# Side-chain requirements of a minibinder against amino-acid acetyltransferase

The target is an amino-acid acetyltransferase from Planctomycetota.

Target sequence: MDDSIPPDPAPQPSQSSQTQPANEPFIEGSFPTGVTIRQALPSDAAAIHALLRPYVVQRQLLSRTEAEVIELTRHGFMAVRTVEDREQCIGFAAIEIYSAKLAELLSLAVHHDYRNVGVGKALVESCVGRARDLGVMEVMAISSSELFFQTCGFDYSLPDQKKAFFCQLRPRHPT

Starting binder sequence: MSFEEQMEDLVKKTSALSPEQEKKMIDLYNKAKKVAKEELQKLDKEEGGEEKYIKSKNFMVYNLTIMYHIIMQ

A model of the two together, with the target as the first chain:
Amino acid sequence: MDDSIPPDPAPQPSQSSQTQPANEPFIEGSFPTGVTIRQALPSDAAAIHALLRPYVVQRQLLSRTEAEVIELTRHGFMAVRTVEDREQCIGFAAIEIYSAKLAELLSLAVHHDYRNVGVGKALVESCVGRARDLGVMEVMAISSSELFFQTCGFDYSLPDQKKAFFCQLRPRHPT
Amino acid sequence: MSFEEQMEDLVKKTSALSPEQEKKMIDLYNKAKKVAKEELQKLDKEEGGEEKYIKSKNFMVYNLTIMYHIIMQ
């Protein structure tokens, strides 16, 4: 239905193809062992910022300063893997509370080696759970990843919800 | 000029943003979100504001989607 909708802020390296950067086979999988989801803290901001950078460079997420990332940690969650007693950040997502009625899920990123094995879904579920606990009426996401968000329980909010349609008259990216 | 007019103007002038234009657009995007947040928070204080909420949400999503498209082109 909306396959031509511009992708999420973290698009694939090619906007017109489904090529994934890691070149791994698509794996519908169980949640990886040794990975946990926890509340992000302001002290995690540097690690989160580093996780987000490849997606920002590839025009898949909007650029944010470390100070802006610190603010996201208030209602943000990390996926972490412990290596030699140190936590490695392998995923992040946050919500921004707009009002008692609306929050937005944003900055969803998963380390390329851990994509498509349930980390993204677990992060989204943690964010939605936080919004629910805060009494927020609904959570929105603006994304090209329709199927993924539908598996997370998101859908279009109205039958006649307005959509932006685009006709590409020349290549989107010159490369 | 209004936020919507600023967005329409950028679309007309270019299909690709320079680094400076991209930063300005991201700043406008963040400012638009702050304004929308303030409007939605005012509606939390109003009784019977469901129609106004739906209208504000739809307008915000429409504008943010267009801004996102311009930035990510």

All structures and binding effects described here are computed predictions, and none has been measured experimentally.

## 1. S15->A + L40->V + L43->I

The binder bearing S15->A + L40->V + L43->I is predicted to engage the target less tightly than its parent, the starting design. In the parent, L40 of helix 2 rests against target Y98, L43 grazes target K101, and S15 has no lasting contact. The variant cannot be placed reliably on the target. A shorter side chain at 40 may weaken the packing, but the effects of the mutations cannot be separated, and all are discarded.

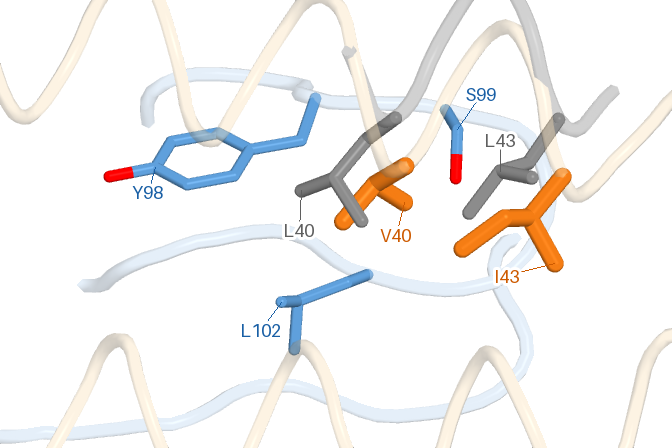
L40->V + L43->I near target Y98, S99 and L102, with old side chains in gray, new ones in orange and target residues in blue. The close-ups each come from a single predicted structure, whose polar contacts are dashed; only those that persist from model to model count as bonds in the text.

## 2. M72->L

Bearing M72->L, the binder is predicted to bind more strongly. At the end of helix 3, methionine and leucine both lie against target loop residues R59, L61 and L62. Since the partners are unchanged, the gain may come from covering the same largely nonpolar patch with a less flexible side chain. This variant becomes the parent.

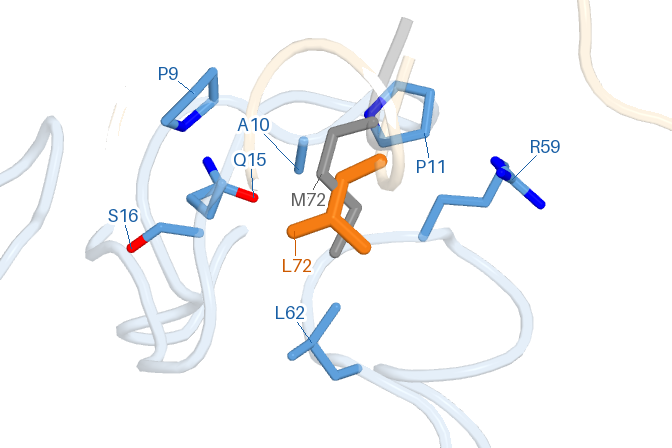
M72->L with target R59, L62 and nearby N-terminal residues.

## 3. S15->P + L40->A + M60->Y

With S15->P + L40->A + M60->Y, the modelled association deteriorates sharply. The parent's L40 and M60 both contact target Y98, and M60 also reaches target M140, while S15 only brushes the target. No dependable binding mode emerges for the variant. Removing bulk at 40 while adding it at 60 could spoil the fit around target Y98, although the proline may also contribute. The parent is retained.

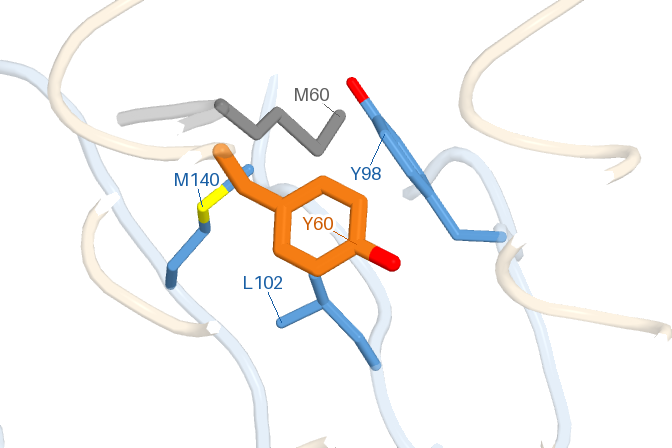
M60->Y beside target Y98, L102 and M140.

## 4. L40->I

L40->I amounts to a large downgrade in predicted binding and is dropped. Leucine lies against target Y98, whereas the isoleucine variant has no well-defined position on the target. The two side chains match in size and are similarly hydrophobic, which suggests that shape matters here. Branching next to the backbone may disturb either the packing or the helix.

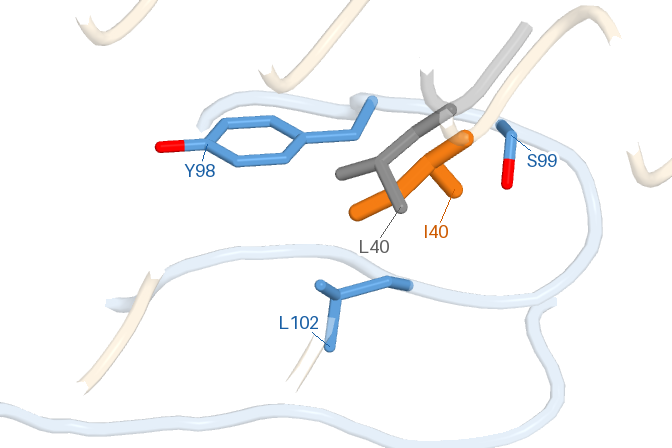
L40->I near target Y98, S99 and L102.

## 5. Y68->Q

For Y68->Q, the computed binding verdict is neutral. The tyrosine in helix 3 contacts target L62 and I142 and hydrogen-bonds to target E104. Glutamine keeps only I142 of these partners and adds target S16. The ring and its hydrogen bond thus appear replaceable, but without a gain the parent stays as it is.

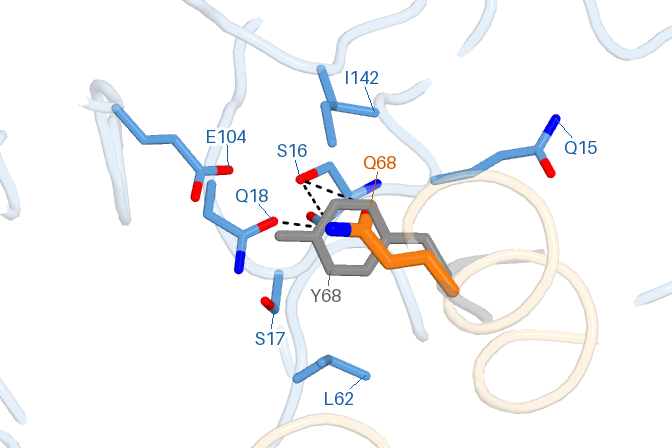
Y68->Q among target S16, L62, E104 and I142.

## 6. Y53->K

The binder bearing Y53->K is expected to engage the target far less tightly than the parent. Y53, in helix 3, sits against target K101, L102 and M137, and hydrogen-bonds to target E138 and the backbone of K101. The variant yields no trustworthy complex and is rejected. Lysine could in principle pair with target E138, but it probably cannot replace a broad ring that both packs and positions a hydroxyl.

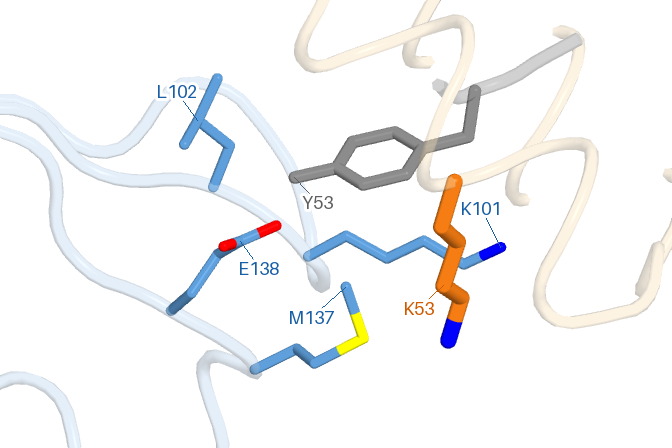
Y53->K, with the variant overlaid on the parent's pose, beside target K101, L102, M137 and E138.

## 7. L40->N

Bearing L40->N, the binder is predicted to bind much less strongly. Its placement becomes uncertain, so no new contacts can be assigned. Asparagine is polar and a poor helix former, and is plausibly a weak substitute for leucine against the ring of target Y98. L40 is kept.

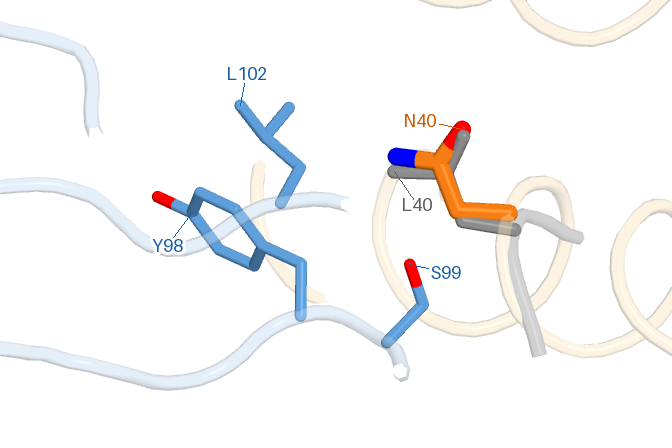
L40->N beside target Y98, S99 and L102.

## 8. K33->M

With K33->M, the predicted association deteriorates. K33, in helix 2, forms a salt bridge with target E96 and both touches and hydrogen-bonds to target Y98, although it lies near the like charge of target R64. The methionine variant does not dock convincingly. The polar interactions of lysine seem to outweigh any repulsion, and it remains in place.

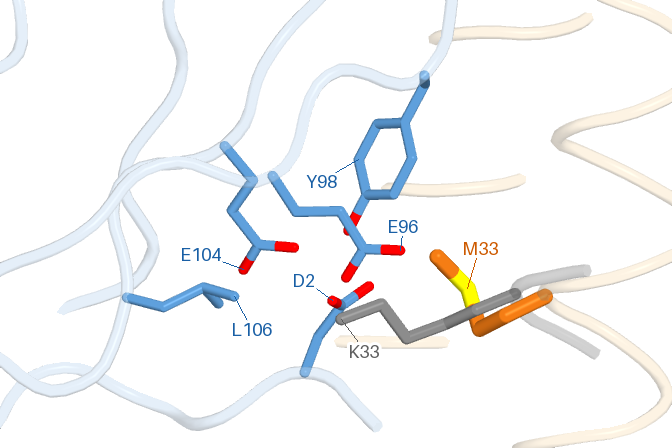
K33->M near target E96, Y98 and E104.

## 9. K33->Y + E50->Q + L72->D

K33->Y + E50->Q + L72->D represents a severe downgrade in modelled binding. The mutations remove the charge that pairs with target E96 and put a carboxylate where leucine met target R59, L61 and L62. Binder E50 only skims target K101. The changes at 33 and 72 are both plausible causes, but neither is isolated and the bound geometry is unresolved. None of the mutations is kept.

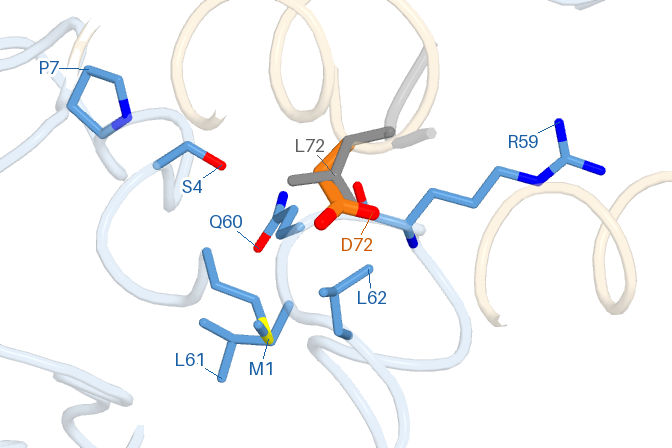
L72->D beside target R59, Q60, L61 and L62.

## 10. A36->G

For A36->G, the predicted binding verdict is favorable. Neither residue at this helix 2 position makes a persistent contact with the target. Elsewhere, binder D44 loses its packing with target S99, and binder M60 with target M140. The contacts do not explain the gain, and glycine usually destabilizes a helix. The variant becomes the new parent.

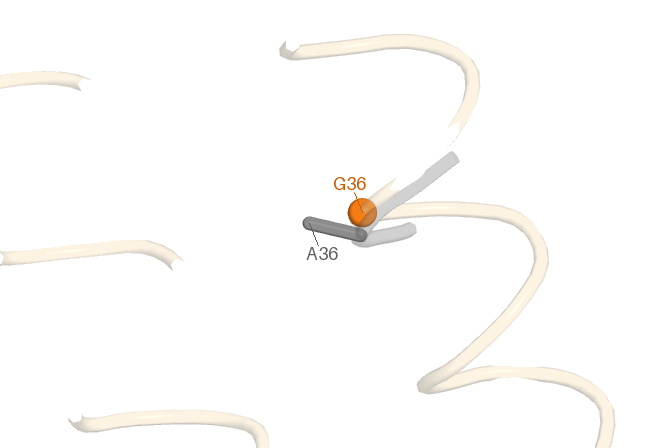
A36->G, with no target residue near enough to be shown.

## 11. K37->R + Q41->R + L64->E

The binder bearing K37->R + Q41->R + L64->E is predicted to engage the target far less tightly than the parent. The arginines preserve the earlier contacts with target Y98 and S99, and R37 adds a salt bridge to target E96. Binder E64 still touches target I142, as leucine did, but brings a negative charge close to target E104.

The binder shifts, and despite some new contacts elsewhere, its Y68 loses target L62 and E104. Charge repulsion at 64 is a reasonable explanation, though it is not tested alone. The parent is unchanged.

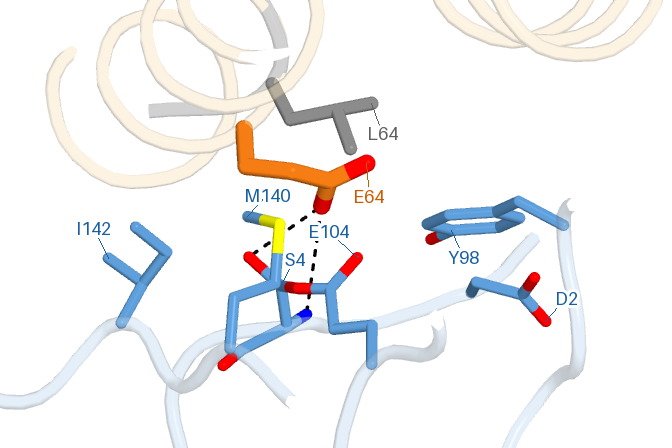
L64->E among target Y98, E104, M140 and I142.

## 12. Y68->T

Bearing Y68->T, the binder is computed to bind more strongly. Threonine keeps the contact with target I142 but gives up target M1, D2 and L62 and the hydrogen bond to E104. Elsewhere, binder K37 gains a salt bridge to target E96, N58 hydrogen-bonds to target S157, and D44 regains target S99, while L64 loosens from target I142.

Because glutamine is neutral here in an earlier parent, removing the ring may not be sufficient. Threonine perhaps lets the rest of the interface settle more favorably. The mutation is carried forward.

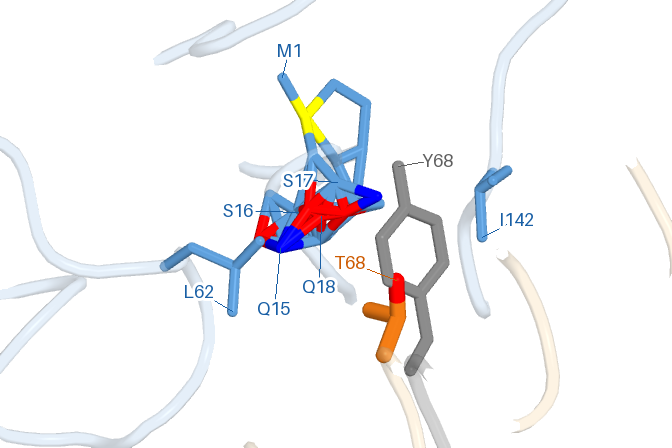
Y68->T near target M1, L62 and I142.

## 13. E22->K + N58->R + L64->F

With E22->K + N58->R + L64->F, the modelled association deteriorates greatly. Charge reversal at binder position 22 removes a salt bridge to target R59. R58 exchanges the hydrogen bond to target S157 for contact with target L158 and a salt bridge to D160. F64 presses on target M140 and I142, which leucine only grazed.

The binder moves, and its K37 loses the salt bridge to target E96. The larger side chains may displace helix 3, but no single mutation can be blamed. The variant is set aside.

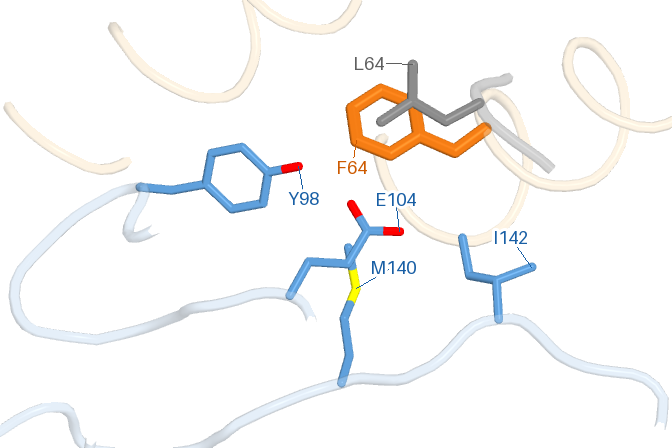
L64->F among target Y98, E104, M140 and I142.

## 14. D44->V

D44->V is a major downgrade in predicted binding and is not adopted. The aspartate in helix 2 lies against target S99 and A100 and hydrogen-bonds to the backbone of A100. With valine, no reliable arrangement of the two chains is found. Its side chain cannot form that bond, which may be needed to hold the helix against the target loop.

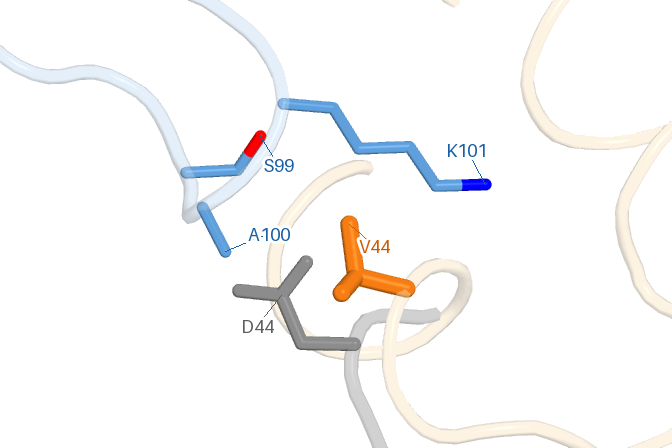
D44->V beside target S99, A100 and K101.

## 15. L10->F + Y53->P + K57->R

For L10->F + Y53->P + K57->R, the computed binding verdict is strongly unfavorable. In the parent, Y53 and K57 converge on target E138 through a hydrogen bond and a salt bridge respectively, while L10 scarcely reaches target H173. The variant's binding mode is undetermined. Proline removes the ring and may distort helix 3, consistent with the earlier sensitivity of position 53, but the other mutations could contribute. The parent stands.

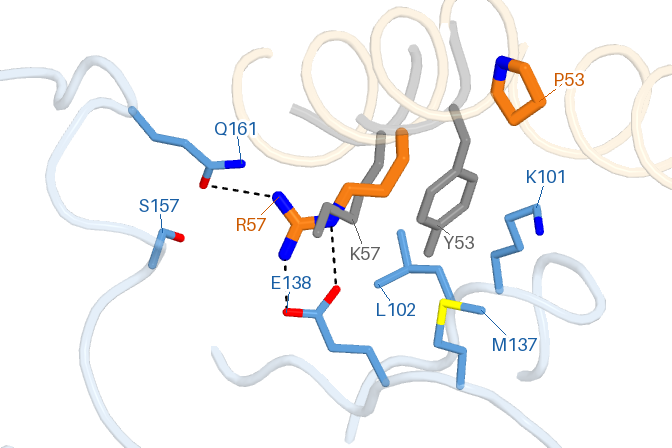
Y53->P + K57->R near target K101, L102, M137, E138 and S157.

## 16. K12->E + K55->A + V61->A

The binder bearing K12->E + K55->A + V61->A is predicted to engage the target more tightly than the parent. Positions 12 and 55 have no stable target contact before or after, and A61 touches target M140 as valine did. Binder T68 switches from target I142 to L62, and K57 loses target L102.

A smaller residue at 61, the helix preference of alanine or a lower net charge might each help, but the contacts single out no cause. All three mutations pass into the parent.

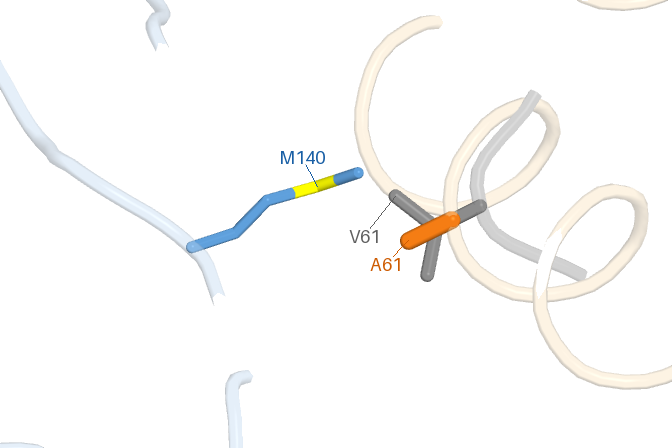
V61->A beside target M140.

## 17. D44->V

Bearing D44->V in this new background, the binder is again predicted to bind far less strongly. Aspartate here contacts target A100 and hydrogen-bonds to its backbone, while valine once more leaves the complex ill defined. The same result in two parents supports a need for the polar interaction, and D44 is retained.

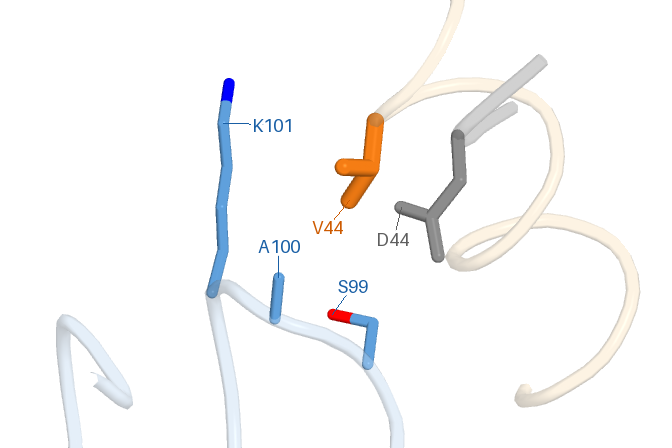
D44->V with target S99, A100 and K101.

## 18. T68->K

With T68->K, the predicted association seems to hold. Lysine keeps the contact with target L62, adds a salt bridge to target E104, and reaches target D2 and D3, hydrogen-bonding to the backbone of D2. Binder I26 also gains target M1. The cost of desolvating and ordering a long charged side chain may offset these additions. The parent keeps T68.

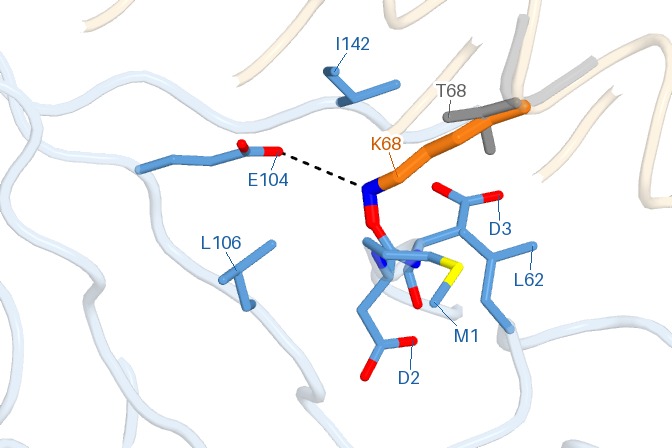
T68->K among target D2, D3, L62 and E104.

## The final design and what the predictions favor

The best design is variant 16, which carries K12->E + A36->G + K55->A + V61->A + Y68->T + M72->L. It is predicted to bind far better than the starting design, and its interface is modelled with confidence.

Final binder sequence: MSFEEQMEDLVEKTSALSPEQEKKMIDLYNKAKKVGKEELQKLDKEEGGEEKYIASKNFMAYNLTIMTHIILQ

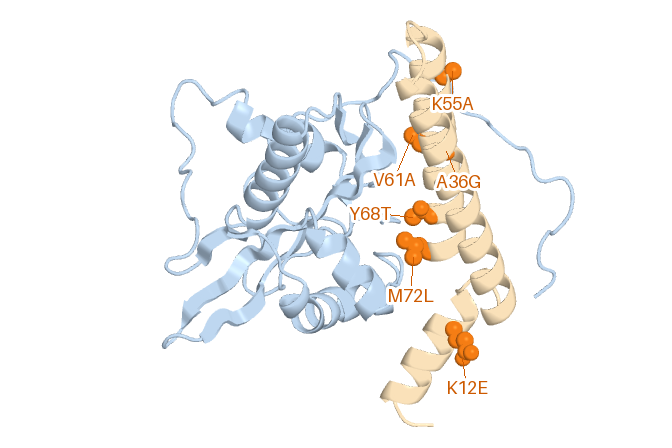
The final complex, with the target in pale blue, the binder in pale orange and side chains that differ from the start as orange spheres.

The predictions favor an interface carried by helices 2 and 3. On helix 2, lysines at 33 and 37 pair with target E96 and lie against target Y98, while Q41 and D44 hydrogen-bond to the target backbone at Y98 and A100. Position 40, which ends up against target L102, favors leucine even over its isomer isoleucine.

On helix 3, the favored design has tyrosine at 53 and lysine at 57 to engage target E138, methionine at 60 against target Y98, and alanine at 61 against target M140. Binder N58 and Y62 supply hydrogen bonds to target S157 and Q161, and leucine is preferred to methionine at 72, beside target R59, L61 and L62. Position 68 is comparatively tolerant, with threonine preferred to tyrosine and lysine about equal to threonine.

The predictions argue most directly against removing the charge at 33, placing isoleucine or asparagine at 40, making 44 nonpolar, or trading the ring at 53 for lysine. Acidic residues at 64 or 72 and aromatic residues at 60 or 64 are also suspect, although that evidence comes only from combined mutations.